The binder covered a patch of inosose isomerase built largely from loops, with short stretches of helix between them. Aromatic and aliphatic side chains lay there among acidic ones and a lysine.

Target sequence: MSETSILFALNHMACPTLSPIELIGAAKELGMGAVELRNDVKENSVIELETARAVKVAADDAGISVLSINALYPFNVWNEERRSQAEEMAEVAAAAGARGLVCCPLVDAEDNRTAAQRATDLRIALKDLKDILEKHSLHGYVEALGFPISTLRFKKEAIEAINDVGGNDVFGLVHDTFHHVGANDPDIYPQATGLVHVSAVIDKEIAFADMLDGHREFVGAGDRLNSISQVKSLIDGGYTGYISFEPFYAGLWDLQDPVSEIRKSMEYMAKTLEG

Starting binder, a 94-residue minibinder: SEERVKEELKSLIKNYKENGKEDGIEEFRERLEKASENEAGFYALILYQMYRKSKDKDLRKFLRKILKELKPYYEENGFYSIDVDIVFSAVKKE

Predicted complex (target, then binder):
């Protein structure tokens, strides 16, 4: 078995056909310390308190941390529906023993808000969400999404909004290596990053502007995102949290032995980060 | 299975060109109803790339209709739909 000082975690999207209990088992078999759960993997979603409580028991028994539920979406379109969703997700996350919620911005070409209105709405959302998360002792992990039609593409904007609402003790960033490249974001924030998502885009033909979540595979050779370089920069800058595997490529769901393929990616990352 | 989906899409496009738009759309819908989640995922990615590359106005219109058929499938199955939203937005903008 590969040993590494890197803290790896397994996002449920890497194995969406596993139950959340089976996901915890897979993470343990891999020697990972943590998992991320999801509300968008059909019957395997963690959206009910009963499921969340069963997850907490299984994770505690396995010695596995639950980092998050992915995701509160779209968190920067704040209204009564979104507040209700956030309150329900916070209850479920707390029952699962999760550390926080991943918060993803609206991706919609039809969003008619001005940049100024989006900035105002982001602060309104963060202020109200801060109160909800504090009630449950949860963190919020804000993820800038790099798609051209995303309404929050740059980590600087997220940081500034978090600062403006006094939210630094509650909120951190997700640094997603795919979205960092997709936005052509010039900055990283190791000290403000609470969670890292990694994947690879191997397809040599697709333009960066056309990349979709479904192009995201396990980290390996030929990765156009240079996820290794991004992770190294974060660690060198002081990031000490988890590196969570979050591919979306549907071909990975057909694997006979997904644990073996994930282990190969872990070993590749560990070896390459040493050099 | 990505290879199988590619071959199925080639067949659908050929039928569309030979038999007209209505036959191709109905055949695709039948295949989607039988597709696994993984196969539907491959359909979305491959069709989107073909749509983005195509300059043939009639083929783009056909691909646009097929891509719209995928959206209800993702919604009904509870899969994360940002990819579908991006694809749908792209086909609407023409």
């Amino acid at each position: 078995m590969s040993e590494t000082s890197i803290l790896f975690a397994l996002n449920h999207m890497a194995c969406p056909t596993l139950s959340p209990i089976e996901l915890i088992g897979a993470a343990k078999e891999l020697g990972m310390g943590a998992v991320e759960l999801r509300n968008d993997v059909k019957e395997n979603s963690v959206i009910e308190l009963e499921t969340a409580r069963a997850v907490k028991v299984a994770a505690d028994d396995a010695g596995i941390s639950v980092l998050s539920i992915n995701a509160l979406y779209p968190f920067n379109v704040w209204n009564e529906e979104r507040r209700s969703q956030a309150e329900e997700m916070a209850e479920v996350a707390a029952a699962a023993g999760a550390r926080g919620l991943v918060c993803c911005p609206l991706v919609d070409a039809e969003d008619n808000r001005t940049a100024a209105q989006r900035a105002t709405d982001l602060r309104i959302a963060l202020k109200d969400l801060k109160d909800i998360l504090e009630k449950h002792s949860l963190h919020g992990y804000v993820e800038a999404l790099g798609f051209p039609i995303s309404t929050l593409r740059f980590k600087k904007e997220a940081i500034e909004a978090i600062n403006d609402v006094g939210g630094n003790d509650v909120f951190g960033l997700v640094h997603d290596t795919f979205h960092h490249v997709g936005a052509n974001d010039p900055d990283i924030y190791p000290q403000a990053t609470g969670l890292v998502h990694v994947s690879a885009v191997i397809d040599k033909e697709i333009a960066f502007a056309d990349m979709l979540d479904g192009h995201r595979e396990f980290v390996g050779a030929g990765d156009r995102l240079n996820s290794i370089s991004q992770v190294k920069s974060l660690i060198d800058g002081g990031y000490t949290g988890y590196i969570s595997f979050e591919p979306f490529y549907a071909g990975l769901w057909d694997l006979q032995d997904p644990v073996s393929e994930i282990r190969k990616s872990m070993e590749y990352m560990a070896k390459t980060l040493e050099g | 299975s990505e290879e199988r989906v590619k071959e199925e899409l080639k067949s659908l496009i050929k039928n569309y060109k030979e038999n007209g738009k209505e036959d191709g759309i109905e055949e695709f819908r039948e295949r989607l109803e039988k597709a696994s989640e993984n196969e539907a995922g491959f359909y979305a990615l491959i069709l989107y790339q073909m749509y983005r590359k195509s300059k043939d106005k009639d083929l783009r219109k056909f691909l646009r209709k097929i891509l719209k058929e995928l959206k209800p499938y993702y919604e009904e199955n509870g899969f994360y739909s940002i990819d579908v939203d991006i694809v749908f937005s792209a086909v609407k903008k023409e």

The binder met this surface mainly with helix 3, helix 5 and the loop leading into helix 5. All structures and changes in binding described here were computed, not measured. Each candidate was made from the best design so far and compared with it.

## Candidate 1

Modeling suggested that, upon E37→G + N38→L + D85→K, the binder retained its affinity. In helix 3, glycine gave up a salt bridge to target K42, and leucine replaced a hydrogen bond to target D254 with nonpolar contact against A250 and D254. Position 85, in helix 5, stayed peripheral. New backbone hydrogen bonds to target K42 may have offset the losses. The edits were not kept.

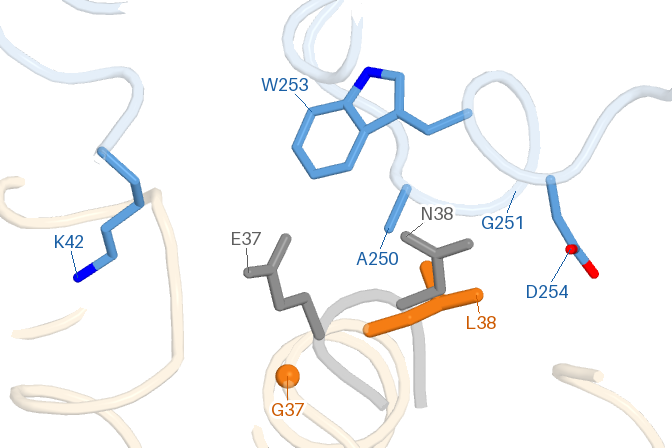
N38→L and E37→G near target K42, A250 and D254, with old side chains gray, new ones orange and target residues blue. Throughout, dashed lines are the polar contacts of just the one model drawn; the text follows the consensus of the predictions, so the two can differ.

## Candidate 2

With N38→K + R52→F, the binder was predicted to bind far worse. K38 formed a salt bridge with target D254, a reasonable replacement for the hydrogen bond. Further along helix 3, however, F52 only grazed target D210, with which arginine had formed a salt bridge. Losing that charge pair seemed the likelier cause.

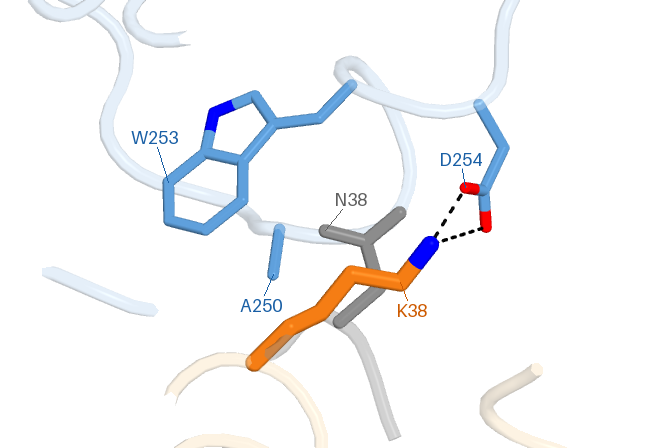
N38→K beside target A250, W253 and D254.

## Candidate 3

E37→R + D83→F left the modeled hold on the target looser. R37 traded the salt bridge with target K42 for one with E43. In helix 5, D83 had accepted hydrogen bonds from the backbone of target D213 and G214; phenylalanine could not, and kept only the contact with L212. I would suspect position 83, since removing the bridge at 37 had already been tolerated.

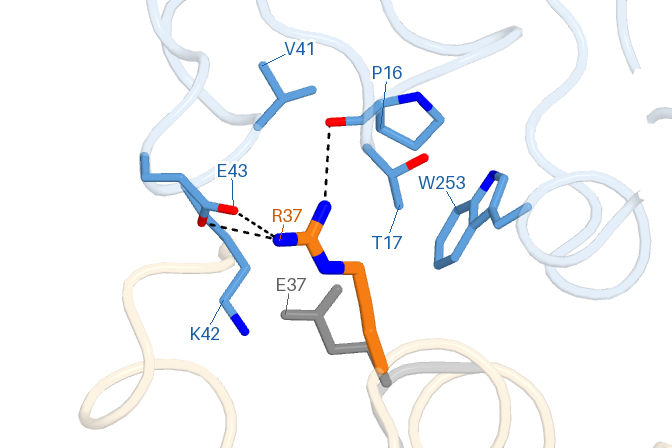
E37→R near target K42, E43 and W253.

## Candidate 4

The D85→I + S89→I substitutions reduced predicted affinity. Both helix 5 positions had been at the fringe of the interface. Now I85 rested against target Y73 and I89 against D108 and A109, while binder Y80 lost touch with target F248. The added contact brought no benefit, perhaps because the loop shifted, though the contacts did not clearly explain the drop.

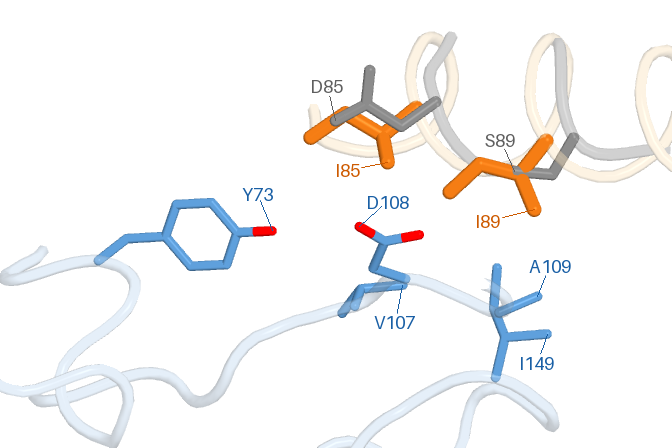
S89→I and D85→I near target Y73, D108 and A109.

## Candidate 5

Upon E37→Y + F79→Q, modeling suggested that affinity held steady. Y37 lost the salt bridge but lay against target K42 and W253, the residues that F79 had touched from the binder's loop. Q79 kept only W253. One aromatic ring may have stood in for the other, and the starting design remained the best so far.

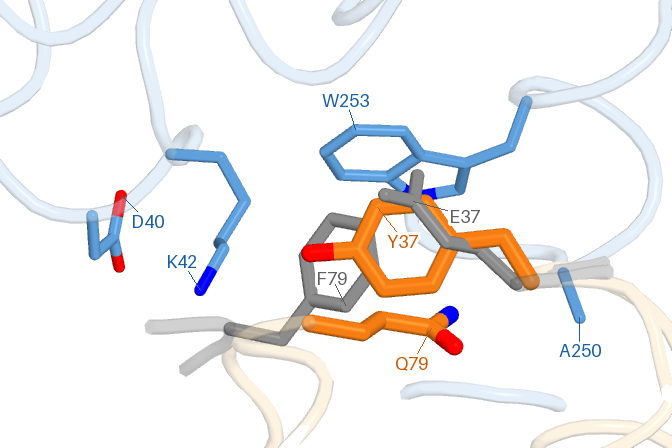
F79→Q and E37→Y near target K42 and W253.

## Candidate 6

As for L45→G + K92→L, the binder ended up binding worse in the prediction. L45, in helix 3, had nestled against target L212, G214 and H215, whereas glycine scarcely reached L212. Position 92, in helix 5, only brushed target E110 with either side chain. The loss probably came from position 45, where glycine would both leave a gap and destabilize the helix.

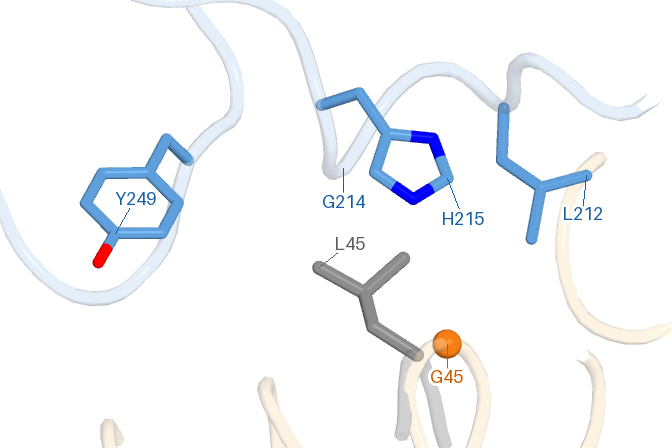
L45→G facing target L212, G214 and H215.

## Candidate 7

L45→D + I86→T left the predicted hold far looser. The binder could not be placed reliably, so there were no new contacts to read. L45 and, from helix 5, I86 had both leaned on target L212, and I86 had also touched V107, F147 and I149. Putting a charge and a hydroxyl against this greasy surface would plausibly be costly, since both would shed water with little in return.

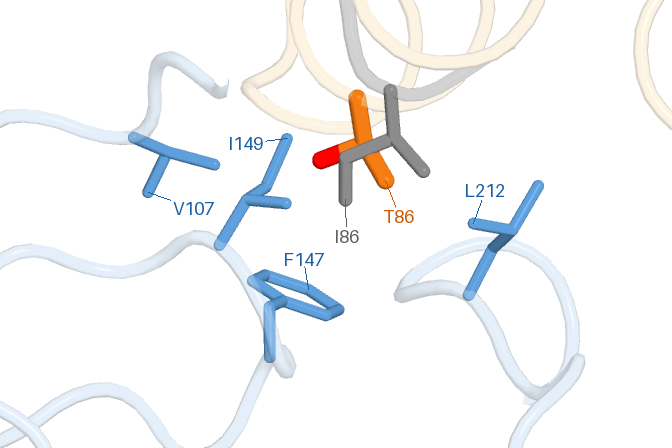
I86→T with target V107, F147, I149 and L212.

## Candidate 8

The N38→L + I86→W substitutions lowered computed affinity. L38 again lost the hydrogen bond to target D254, as it had without apparent harm in candidate 1. W86 stayed on target F147, I149 and L212 but exchanged V107 for P148. The indole may have been too bulky for a site that had accommodated isoleucine.

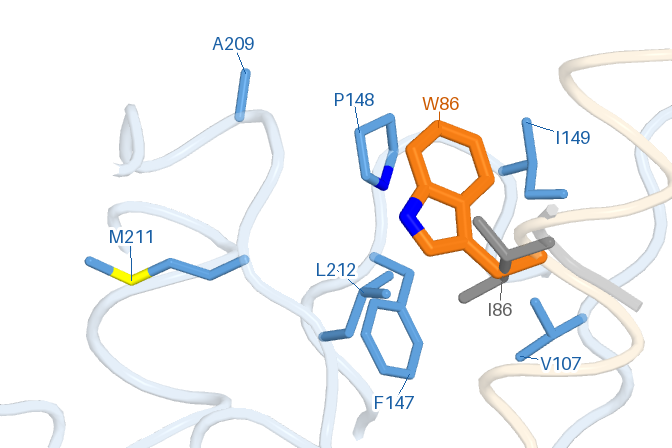
I86→W among target V107, F147, P148, I149 and L212.

## Candidate 9

Modeling suggested that, upon Y80→Q + D83→Y, the binder lost much of its affinity. No dependable binding geometry emerged. Glutamine removed the loop's ring that had rested on target F248, and tyrosine removed the carboxylate that had gripped the backbone of target D213 and G214. The latter echoed candidate 3, although the two edits could not be separated.

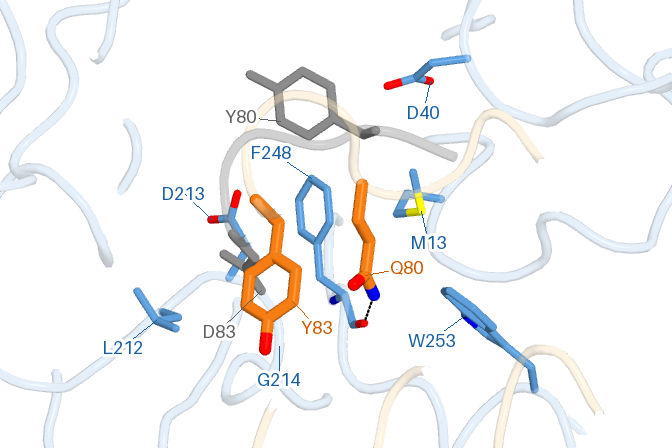
D83→Y and Y80→Q with target D213, G214 and F248.

## Candidate 10

With Y80→F + I86→V, the binder was expected to bind about as well as before. F80 stayed on target F248 and also reached D213, so the tyrosine hydroxyl seemed dispensable. The smaller V86 held on to target F147 and L212 but let go of V107 and I149, while binder V87 and S89 picked up L212 and I149, respectively. Neither edit was adopted here.

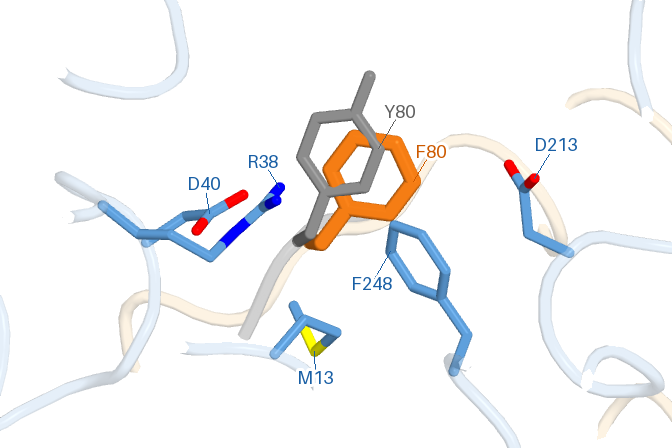
Y80→F near target D213 and F248.

## Candidate 11

L45→Y + D83→Y made the modeled grip far weaker. Again the position of the binder was uncertain. Leucine and aspartate had sat against the same target stretch, from L212 to H215, and large rings there probably crowded it while removing the backbone hydrogen bonds. Both candidates carrying Y83 had now fared very poorly.

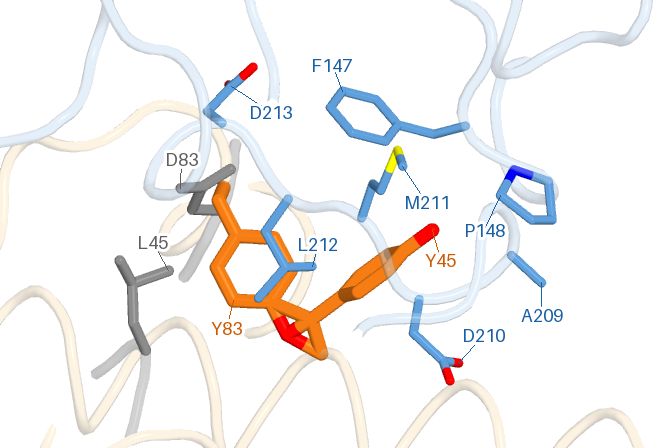
D83→Y and L45→Y with the target stretch from A209 to D213.

## Candidate 12

The N38→K + S89→Y substitutions were neutral with respect to predicted affinity. K38 again paired with target D254, and Y89 settled against target A109, while binder E37 lost its close fit against target K42. The edits were not retained, but the tolerance of K38 here pointed further to R52→F as the problem in candidate 2.

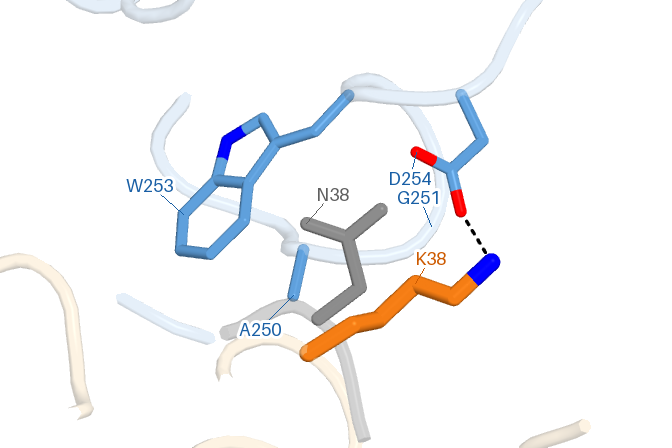
N38→K beside target A250 and D254.

## Candidate 13

Upon E2→L + D83→V, the binder lost affinity in the model. In helix 1, E2 had hydrogen-bonded to target Y249, which leucine only skimmed. V83 touched target D213 but lost L212 and the backbone hydrogen bonds. Either edit could have mattered. Still, removing the like-charge encounter between binder D83 and target D213 had never paid off, suggesting that the hydrogen bonds outweighed the repulsion.

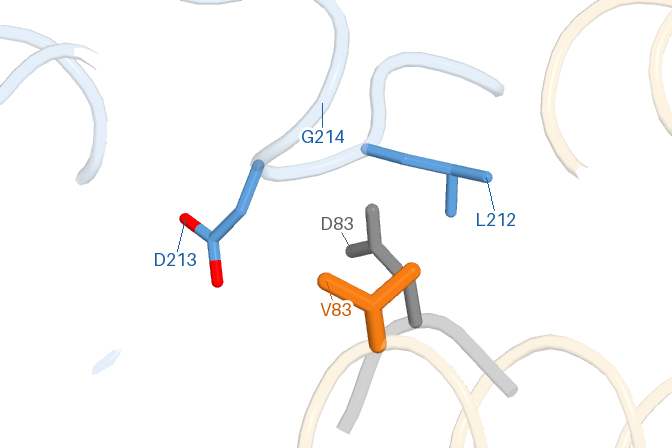
D83→V near target L212, D213 and G214.

## Candidate 14

As for N38→S + I82→R, the binder ended up with better predicted binding. The small S38 preserved the hydrogen bond to target D254 and touched A250 in place of W253. In helix 5, R82 kept isoleucine's contacts with target Y73 and V107 and reached L145 instead of F147. Arginine's long aliphatic stem can serve as a hydrophobic surface, and its charge may have suited the acidic surroundings, though no salt bridge appeared. Nearby, binder G78 gained a backbone hydrogen bond to target K42, and binder Y80 reached target M13. Neither edit could be credited alone, and both were carried forward in the new best design so far.

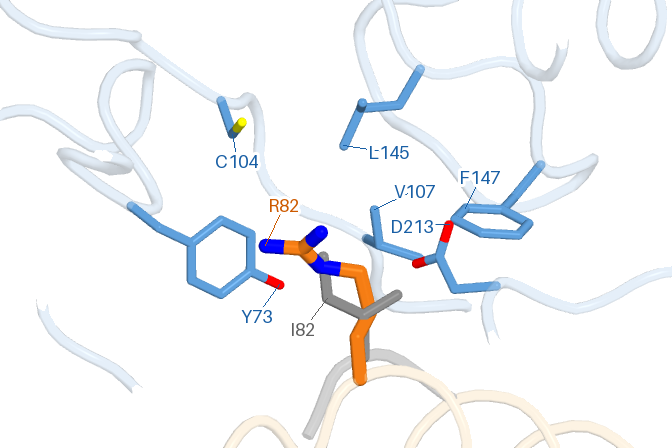
I82→R among target Y73, V107, L145 and F147.

## Candidate 15

L45→I + Y80→E + I86→V left the predicted hold tighter than that of candidate 14. I45 retained leucine's contacts with target L212, G214 and H215, and V86 lay on F147, I149 and L212, giving up V107. E80 was harder to rationalize: it abandoned tyrosine's contacts with target M13, D213 and F248, along with its hydrogen bonds, and sat near the like charge of D40. Binder S81 took up contact with target D213, and binder Y48 with L212, so the interface may have resettled, but the contacts did not really explain the gain. All three edits were kept.

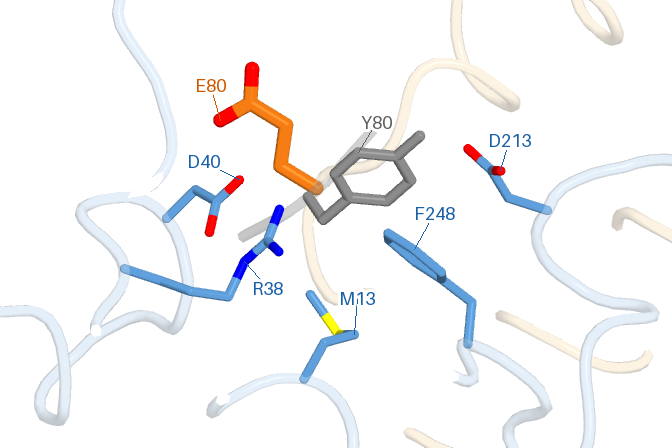
Y80→E near target M13, D40, D213 and F248.

## What the target wants

The best design overall was candidate 15, carrying N38→S + L45→I + Y80→E + I82→R + I86→V. It was predicted to bind far better than the start, with a confidently modeled interface.

Final binder: SEERVKEELKSLIKNYKENGKEDGIEEFRERLEKASESEAGFYAIILYQMYRKSKDKDLRKFLRKILKELKPYYEENGFESRDVDVVFSAVKKE

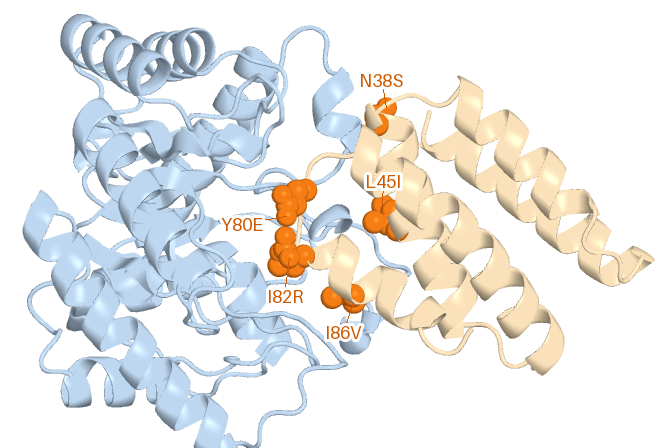
The final complex, with the target pale blue, the binder pale orange and side chains that differ from the start as orange spheres.

Since every candidate combined edits, the preferences at single positions remained inferences. The predictions favored medium-sized, branched aliphatic side chains around target L212: leucine or isoleucine at binder position 45, and isoleucine or valine at 86. They also favored keeping binder D83 against the backbone of target D213 and G214, and binder R52 paired with target D210.

Serine at 38, bonded to target D254, and arginine at 82, finally hydrogen-bonded to target Y73, were favored together. In the final model, binder F79 spread across target M13, P16, T17, V41, K42 and W253. Binder F42, never edited, covered target Y249 to G251, and binder E2 kept its bond to Y249. Positions 37, 38 and 80 accepted varied side chains, and position 80 did not need a ring.

The predictions argued against glycine, aspartate or tyrosine at 45, threonine or tryptophan at 86, and replacing D83 or R52 with hydrophobic or aromatic residues. Adding hydrophobic bulk at the rim, at 85 and 89, brought no predicted gain.